# Tuning a minibinder against 6-carboxy-5,6,7,8-tetrahydropterin synthase

The target is 6-carboxy-5,6,7,8-tetrahydropterin synthase from Exiguobacterium.

Target sequence: MKNAPFLAPTSVEAKQDGSLIYCKHRVQIVKEVTFDAAHHLFDYDGKCRALHGHTYKLQMGISGFLDNRGMTLDFGDLKAIFKEELEPYLDHRYLNESLPYMNTTAENMCYWIFEQLAKHLPDERDVRVEFVKLYETPTSYAEFRREWLVD

Starting binder: RSFRMDIDTLKEITPEEAKEILGDEIKNHTDDDKFYIYFKEIDGKMYMILKKKGKWYMAEGLDLDY

All structures and binding effects described here are computed, not measured.

## Phe3→Gly, Phe35→Ile, Tyr38→Gln

Binder Phe3 makes a backbone hydrogen bond with target Gly53, while Phe35 and Tyr38 rest against target Tyr94 and His92. What happens when all three rings go?

Result: The variant is predicted to destabilize the complex greatly. Gly3 keeps the backbone bond and Gln38 hydrogen-bonds to target His92, but Ile35 loses a backbone bond to target Tyr94. Lost aromatic surface may be responsible.

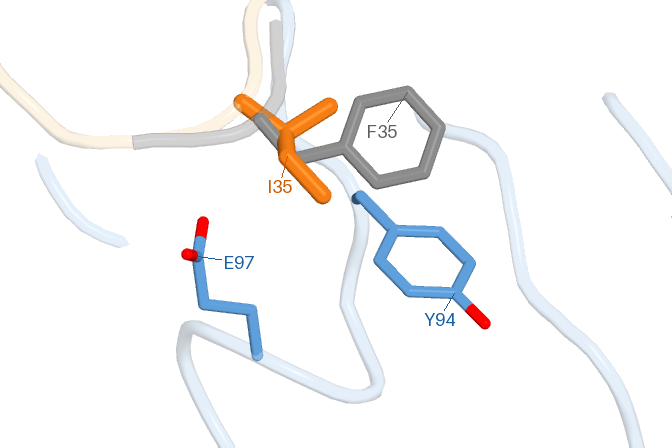
Phe35→Ile beside target Tyr94 and Glu97, with the old side chain gray, the new one orange and target residues blue. Here and below, any dashes link polar atoms that lie close in one sampled model; the discussion ignores those that don't recur across predictions.

## Met5→Phe, Phe35→Ile, Ile37→Val

Met5 touches target Leu51, Phe35 meets target Tyr94, and Ile37 spans target Asp36, Ala37, Ala38, His92 and Arg93. How does reshaping these hydrophobic residues fare?

Result: Together the swaps are predicted to stabilize the complex, and this variant becomes the current lead. Ile35 lies against target Tyr94 and Glu97, its backbone bonding to Arg93 and Glu97. Val37 gives up target Asp36, and Phe5 holds Leu51 by backbone alone. Binder Ile7 and Asp8 now reach target Arg49, Asp8 through a salt bridge. The fit may be better overall, though no swap can be credited separately.

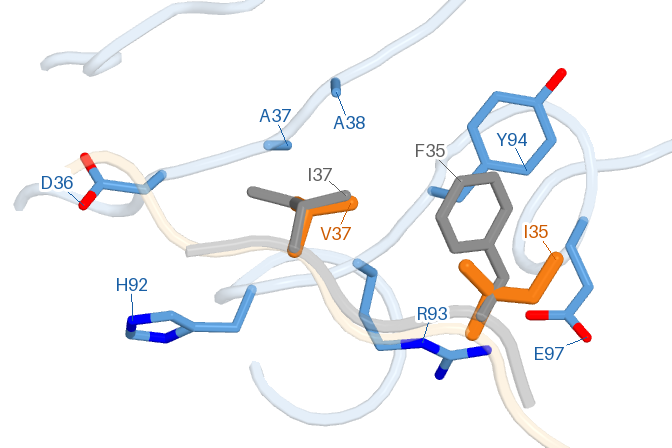
Ile37→Val and Phe35→Ile with target Ala37, Ala38, His92, Arg93, Tyr94 and Glu97.

## Phe3→Tyr, Asp33→Gly, Tyr36→Glu

Phe3 covers target Gly53, Asp33 grazes target Glu97, and Tyr36 leans on target Arg93. Does changing their polarity matter?

Result: Predicted stability is essentially unchanged, so the current lead stays. Tyr3 still covers target Gly53, reaches His54 and hydrogen-bonds to Thr55, while Glu36 only skims His92 and Arg93. Gains and losses may cancel.

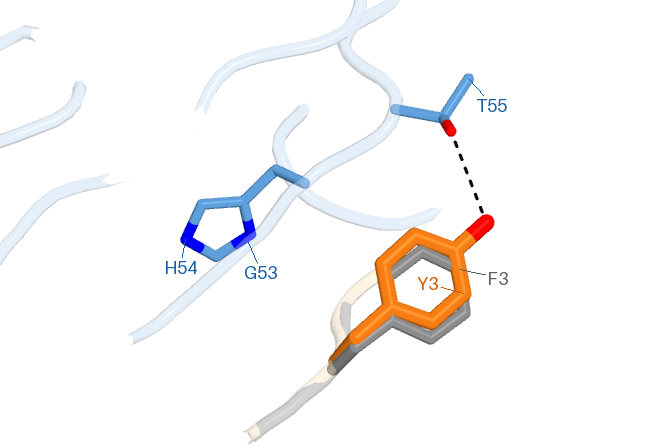
Phe3→Tyr beside target Gly53, His54 and Thr55.

## Phe3→Tyr, Ile35→Met, Met48→Leu

Phe3 sits on target Gly53, Ile35 on target Tyr94 and Glu97, and Met48 on target Leu51. What do similar side chains do here?

Result: The complex is predicted to be about as stable as with the current lead, which is kept. Tyr3 again bonds to target Thr55, Met35 reproduces the isoleucine's contacts, and Leu48 only brushes target Leu51. Preserving each residue's character seems tolerated.

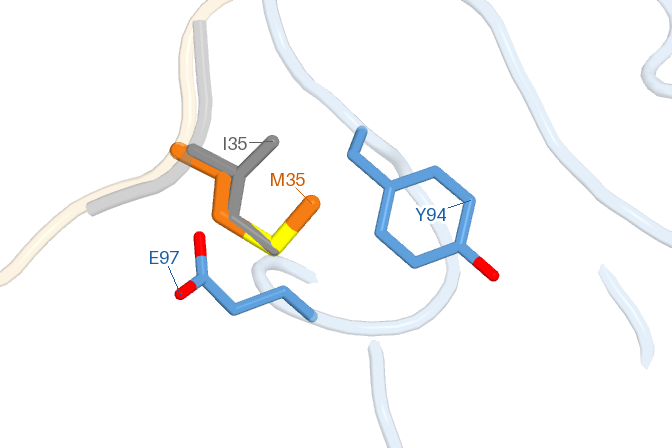
Ile35→Met beside target Tyr94 and Glu97.

## Ser2→Ala, Asp8→Glu, Ile35→Ala

Ser2 hydrogen-bonds to target His54 and the Glu136 backbone, Asp8 pairs with target Arg49, and Ile35 contacts target Tyr94 and Glu97. What follows from two alanines and a longer acid?

Result: These swaps are predicted to destabilize the complex and are dropped. Glu8 keeps the salt bridge, but Ala2 has no hydroxyl for hydrogen bonding and Ala35 retains only backbone bonds. Either loss could explain the decline.

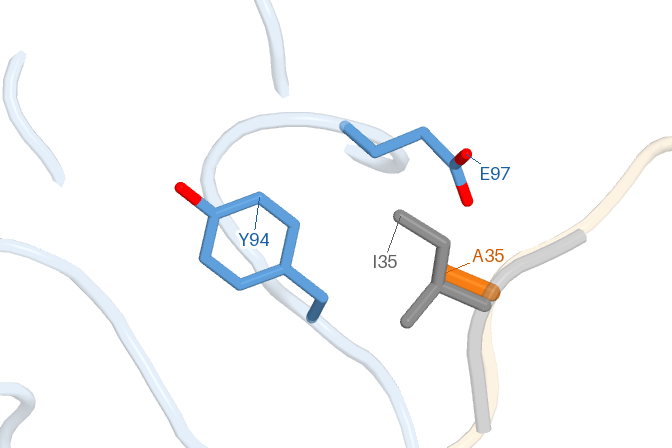
Ile35→Ala beside target Tyr94 and Glu97.

## Phe3→Lys, Ile35→Trp, Tyr38→Asp

Phe3 lies over target Gly53, Ile35 against target Tyr94 and Glu97, and Tyr38 against target His92. How do two charges and a larger ring behave?

Result: Strong destabilization is predicted. Lys3 keeps only its backbone bond, and Trp35 loses side-chain contact with target Glu97. Asp38 still touches target His92 but sits near target Asp36, where like charges probably repel.

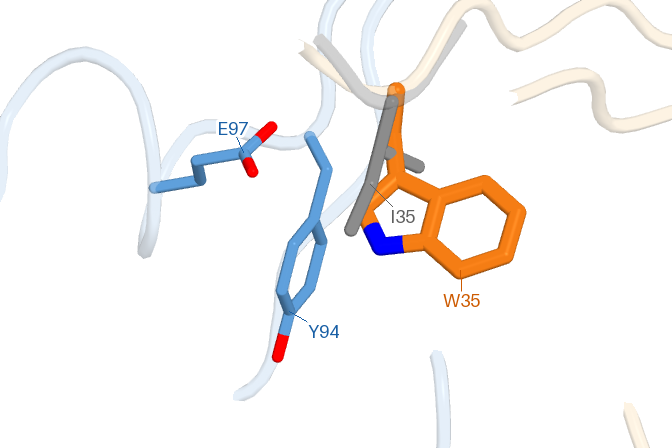
Ile35→Trp beside target Tyr94 and Glu97.

## Phe3→Ala, Ile35→Val, Phe39→Tyr

Phe3 and Ile35 cover target Gly53 and Tyr94, and Phe39 nestles among target Asp36, Ala37, Ala38, Gly53 and His54. What if two shrink and the third gains a hydroxyl?

Result: The variant is predicted to destabilize the complex sharply. Ala3 no longer covers target Gly53, and Val35 loses the backbone bond to target Arg93. Tyr39 bonds to the target Ala37 backbone but leaves Ala38 and His54. The new bond apparently cannot repay the lost contacts.

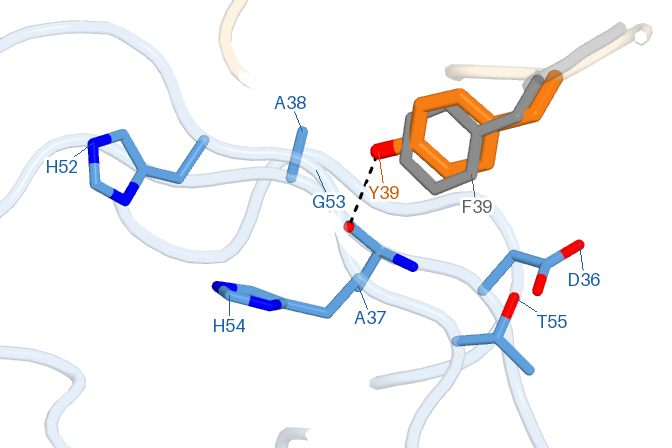
Phe39→Tyr among target Asp36, Ala37, Ala38, Gly53 and His54.

## Arg4→Met, Val37→Tyr, Tyr38→Leu

Arg4 touches target His52. Val37 fits among target Ala37, Ala38, His92 and Arg93, and Tyr38 also meets His92. Can the ring move one position along the strand?

Result: The swaps are predicted to destabilize the complex severely, and the binder has no reliable placement. New contacts therefore cannot be read. Tyrosine may be too bulky for the valine's space, but that is conjecture.

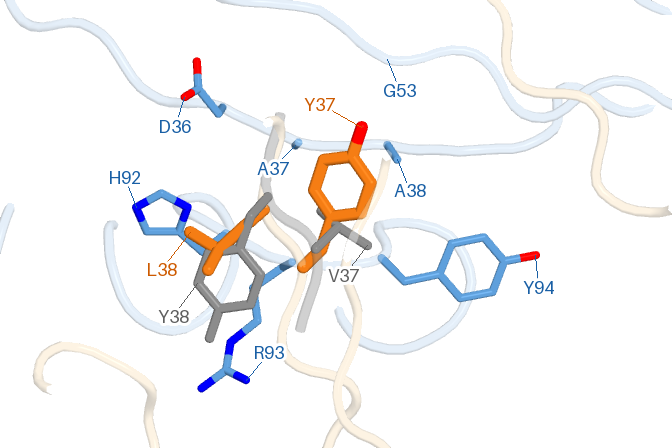
Val37→Tyr and Tyr38→Leu with target Ala37, Ala38, His92 and Arg93.

## Phe3→Ser, Asp8→Glu, Tyr66→Leu

Phe3 bonds to and covers target Gly53, Asp8 pairs with target Arg49, and Tyr66 has no lasting target contact. Where do these swaps take the design?

Result: The prediction is a destabilized complex, so the current lead stands. Ser3 loses its backbone bond and drifts toward target Gly46, Glu8 leaves target Arg49, and Leu66 meets target His54. The binder's first strand seems to have slipped.

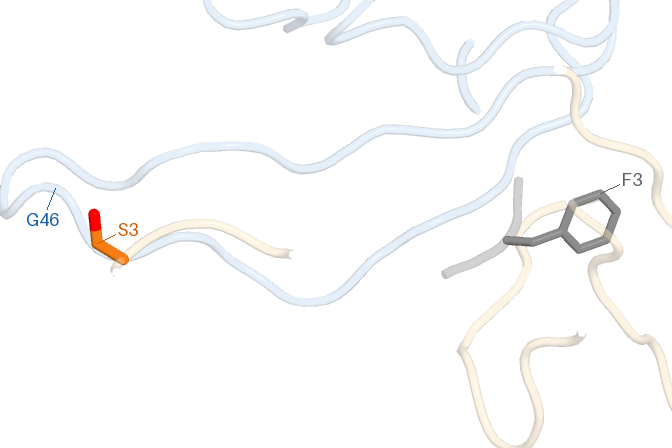
Phe3→Ser near target Gly46, with the old binder laid onto the new pose.

## Asp6→Phe, Phe39→Met, Leu62→Met

Asp6 skims target Arg49, Leu62 makes no steady contact, and Phe39 fills the patch around target Ala38 and Gly53. Can a flexible chain stand in for that ring?

Result: Stability is predicted to stay about level, leaving the current lead in place. Met39 retains target Asp36, Gly53 and His54, though not Ala37 or Ala38. Phe6 and Met62 make no lasting contact. Binder Ile7 and Asp8 release target Arg49, suggesting that this attachment is dispensable.

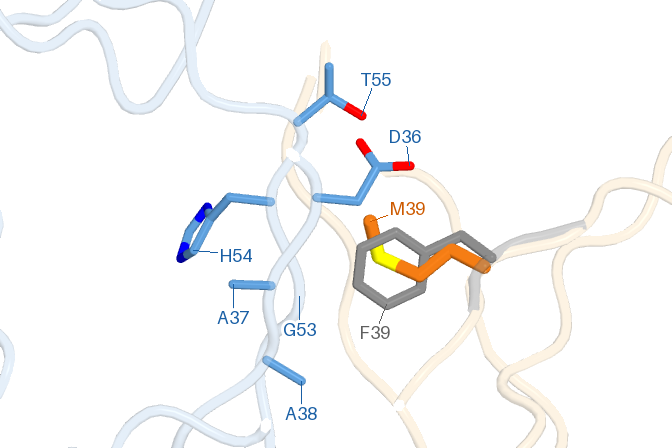
Phe39→Met among target Asp36, Ala37, Ala38, Gly53 and His54.

## Asp6→Asn, Ile7→Glu, Ala59→Leu

Asp6 lightly touches target Arg49, Ile7 rests on it, and Ala59 has no steady partner. What does shifting the negative charge along do?

Result: This combination is predicted to stabilize the complex and becomes the current lead. Glu7 hydrogen-bonds to target His40 and lies along Leu51, which Leu59 also grazes. Asn6 has no steady contact, and the Asp8 salt bridge disappears. Glutamate plausibly helps by combining a carbon stem for the leucine with a polar tip for the histidine, though its effect is not isolated.

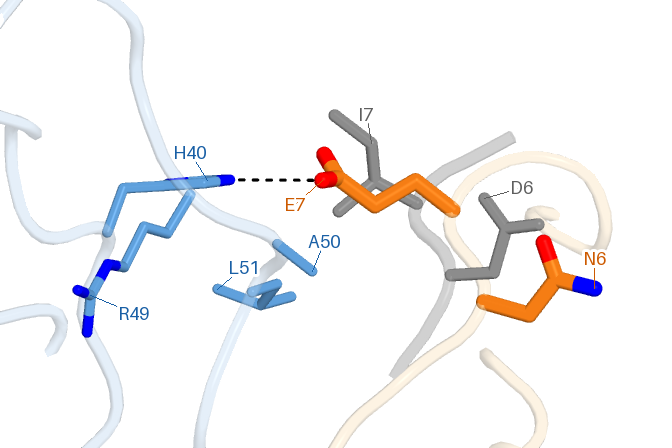
Ile7→Glu and Asp6→Asn with target His40, Arg49 and Leu51.

## Phe5→Ser, Tyr36→Phe, Phe39→Arg

Phe5 bonds to the target Leu51 backbone, Tyr36 touches target Arg93, and Phe39 borders target Asp36. What happens with a positive charge beside that acid?

Result: A large destabilization is predicted. Arg39 forms a salt bridge with target Asp36 and bonds to Thr55, and Phe36 keeps target Arg93. However, the binder shifts, Ser5 detaches, and Arg1, Ser2 and Phe3 lose their bonds to target Thr55, His54 and Gly53. Broken strand pairing probably outweighs the new salt bridge.

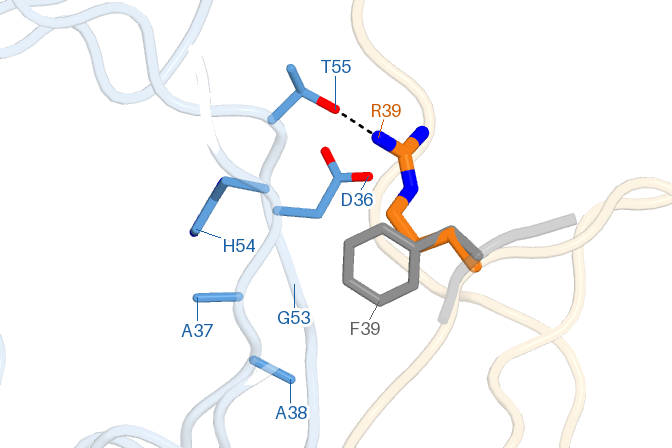
Phe39→Arg among target Asp36, Ala38, Gly53, His54 and Thr55.

## Lys34→Gln, Tyr36→Gln, Val37→Asn

Lys34 and Tyr36 both touch target Arg93, the lysine despite sharing its charge. Val37 sits between target Ala38 and His92. How do three amides compare?

Result: They are predicted to destabilize the complex. Gln34 removes the like-charge pairing, but Gln36 leaves target Arg93, and Asn37 keeps only backbone-mediated bonds to target His92. The valine's nonpolar fit is likely missed.

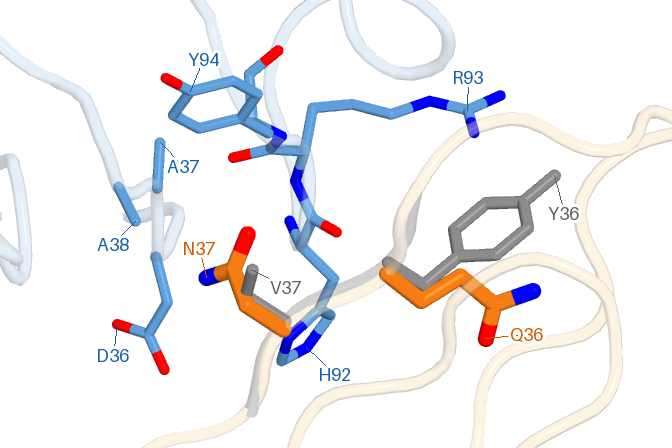
Val37→Asn and Tyr36→Gln with target Ala37, Ala38, His92 and Arg93.

## Glu7→Ala, Lys27→Glu, His29→Asp

Glu7 engages target His40 and Leu51, Lys27 has no steady contact, and His29 touches target His92. What comes of redistributing the acids?

Result: Predicted stability falls, and the current lead remains. Ala7 merely brushes target Arg49, while Glu27 and Asp29 have no lasting partners. Losing the hold on target His40 and Leu51 is a plausible cause.

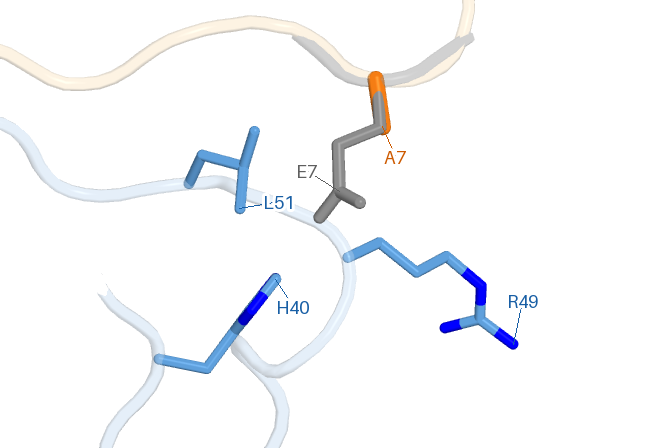
Glu7→Ala with target His40, Arg49 and Leu51.

## Phe3→Ile, Glu7→Ser, Phe39→Arg

Phe3 and Phe39 both meet target Gly53, and Glu7 reaches target His40. How does the interface respond to replacing all three?

Result: The variant is predicted to destabilize the complex substantially. Ile3 keeps only its backbone bond, and Ser7 disengages. Arg39 touches target Gly53 and bonds to Thr55 but abandons the rest of its patch. Isoleucine's lost contact suggests that position 3 needs a flat ring as well as hydrophobicity.

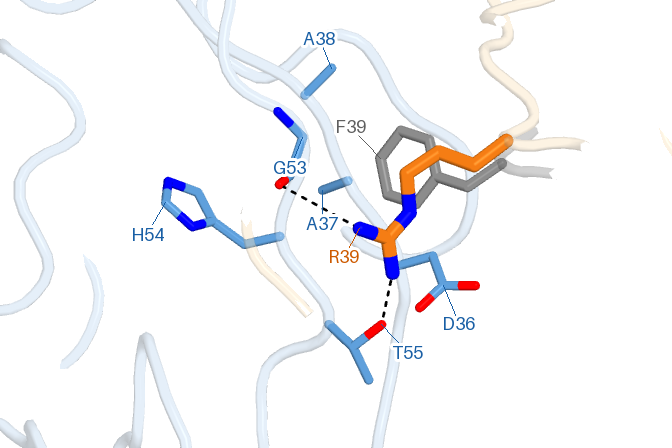
Phe39→Arg with target Asp36, Ala37, Ala38, Gly53, His54 and Thr55.

## Arg4→Ile, His29→Asp, Tyr66→Asn

Arg4 rests on target His52 and His29 on target His92, while Tyr66 has no steady partner. What do a branched hydrophobe and two small polar residues bring?

Result: The swaps are predicted to stabilize the complex and carry forward as the current lead. Ile4 contacts target Ala50 as well as His52, and binder Phe5 settles against target Leu51. Asp29 and Asn66 make no steady contact. Isoleucine favors strands and may seat this one better, although the other swaps could contribute.

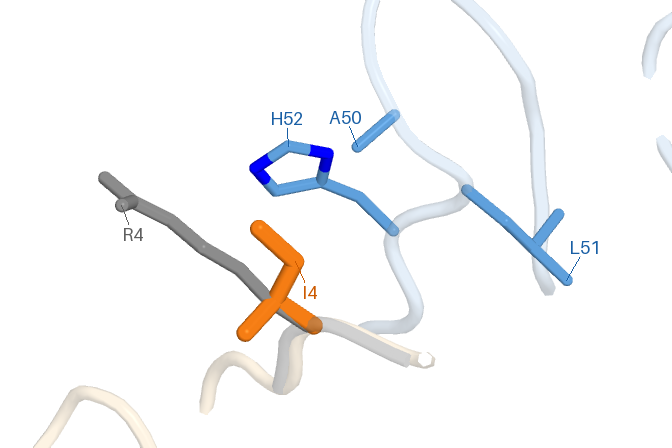
Arg4→Ile beside target Ala50, Leu51 and His52.

## Arg1→Phe, Glu7→Leu, Lys34→Leu

Arg1 pairs with the target Thr55 backbone, Glu7 bonds to target His40, and Lys34 lies beside target Arg93. What if these charges turn hydrophobic?

Result: The complex is predicted to be destabilized. Phe1 adds side-chain contact with target Thr55, and Leu34 still touches target Arg93. Leu7 keeps target Leu51 but cannot bond to His40, and binder residues 3 to 5 shed some contacts. Those losses probably dominate.

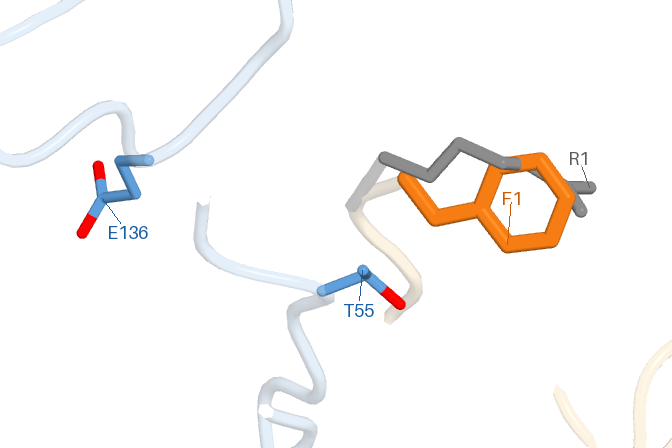
Arg1→Phe beside target Thr55 and Glu136.

## Asp33→Leu, Ile35→Lys, Tyr36→Phe

Asp33 grazes target Glu97, Ile35 holds target Arg93, Tyr94 and Glu97, and Tyr36 leans on Arg93. How does this stretch take a relocated, reversed charge?

Result: The variant is predicted to destabilize the complex and is set aside. Lys35 moves to target Asp91 and His92, forming a salt bridge with Asp91 as binder Lys27 loses its own. Phe36 bonds to the target His92 backbone, and Leu33 has no steady contact. The loop seems to have slid away from a better fit.

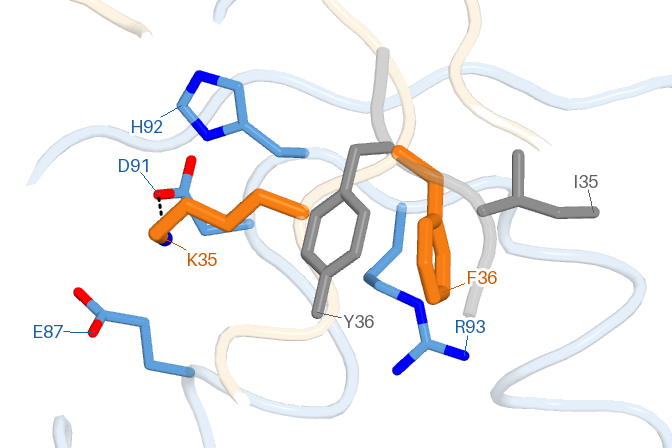
Ile35→Lys and Tyr36→Phe near target Asp91, His92 and Arg93, with the old binder laid onto the new pose.

## What this target wants from a binder

The best design carries Arg4→Ile, Met5→Phe, Asp6→Asn, Ile7→Glu, His29→Asp, Phe35→Ile, Ile37→Val, Ala59→Leu and Tyr66→Asn. It is predicted to form a far more stable complex than the starting binder, with a confidently modelled interface.

Final binder: RSFIFNEDTLKEITPEEAKEILGDEIKNDTDDDKIYVYFKEIDGKMYMILKKKGKWYMLEGLDLDN

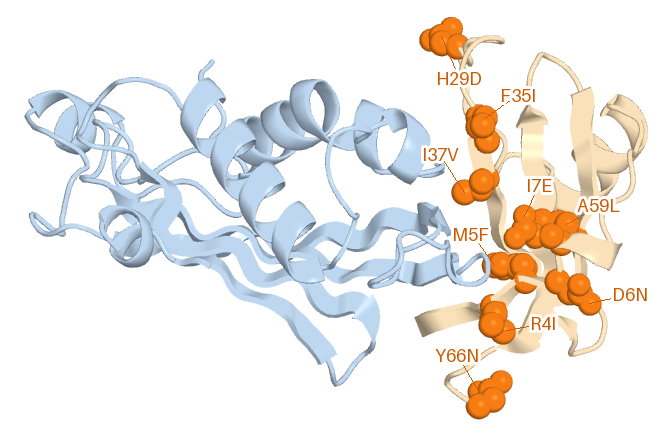
The whole final complex, with the target pale blue, the binder pale orange and side chains that differ from the start as orange spheres.

Because swaps came in groups, individual preferences are inferences. Along the binder's first strand, the predictions favor backbone pairing of residues 1, 3 and 5 with target Thr55, Gly53 and Leu51. They favor serine at 2 for target His54 and Glu136, an aromatic ring at 3 over target Gly53, and isoleucine and phenylalanine at 4 and 5 against target Ala50, Leu51 and His52. Just beyond, glutamate at 7 links target His40 and Leu51.

On the second strand and its preceding loop, they favor isoleucine or methionine at 35 against target Tyr94 and Glu97, compact valine at 37 between target Ala38 and His92, and tyrosine at 38 against His92. Position 39 suits phenylalanine, with methionine tolerated.

The predictions argue against nonaromatic residues at 3, alanine or lysine at 35, bulky or polar residues at 37, replacing Tyr38, and arginine at 39. They also disfavor new salt bridges that come at the expense of backbone pairing and close nonpolar contact.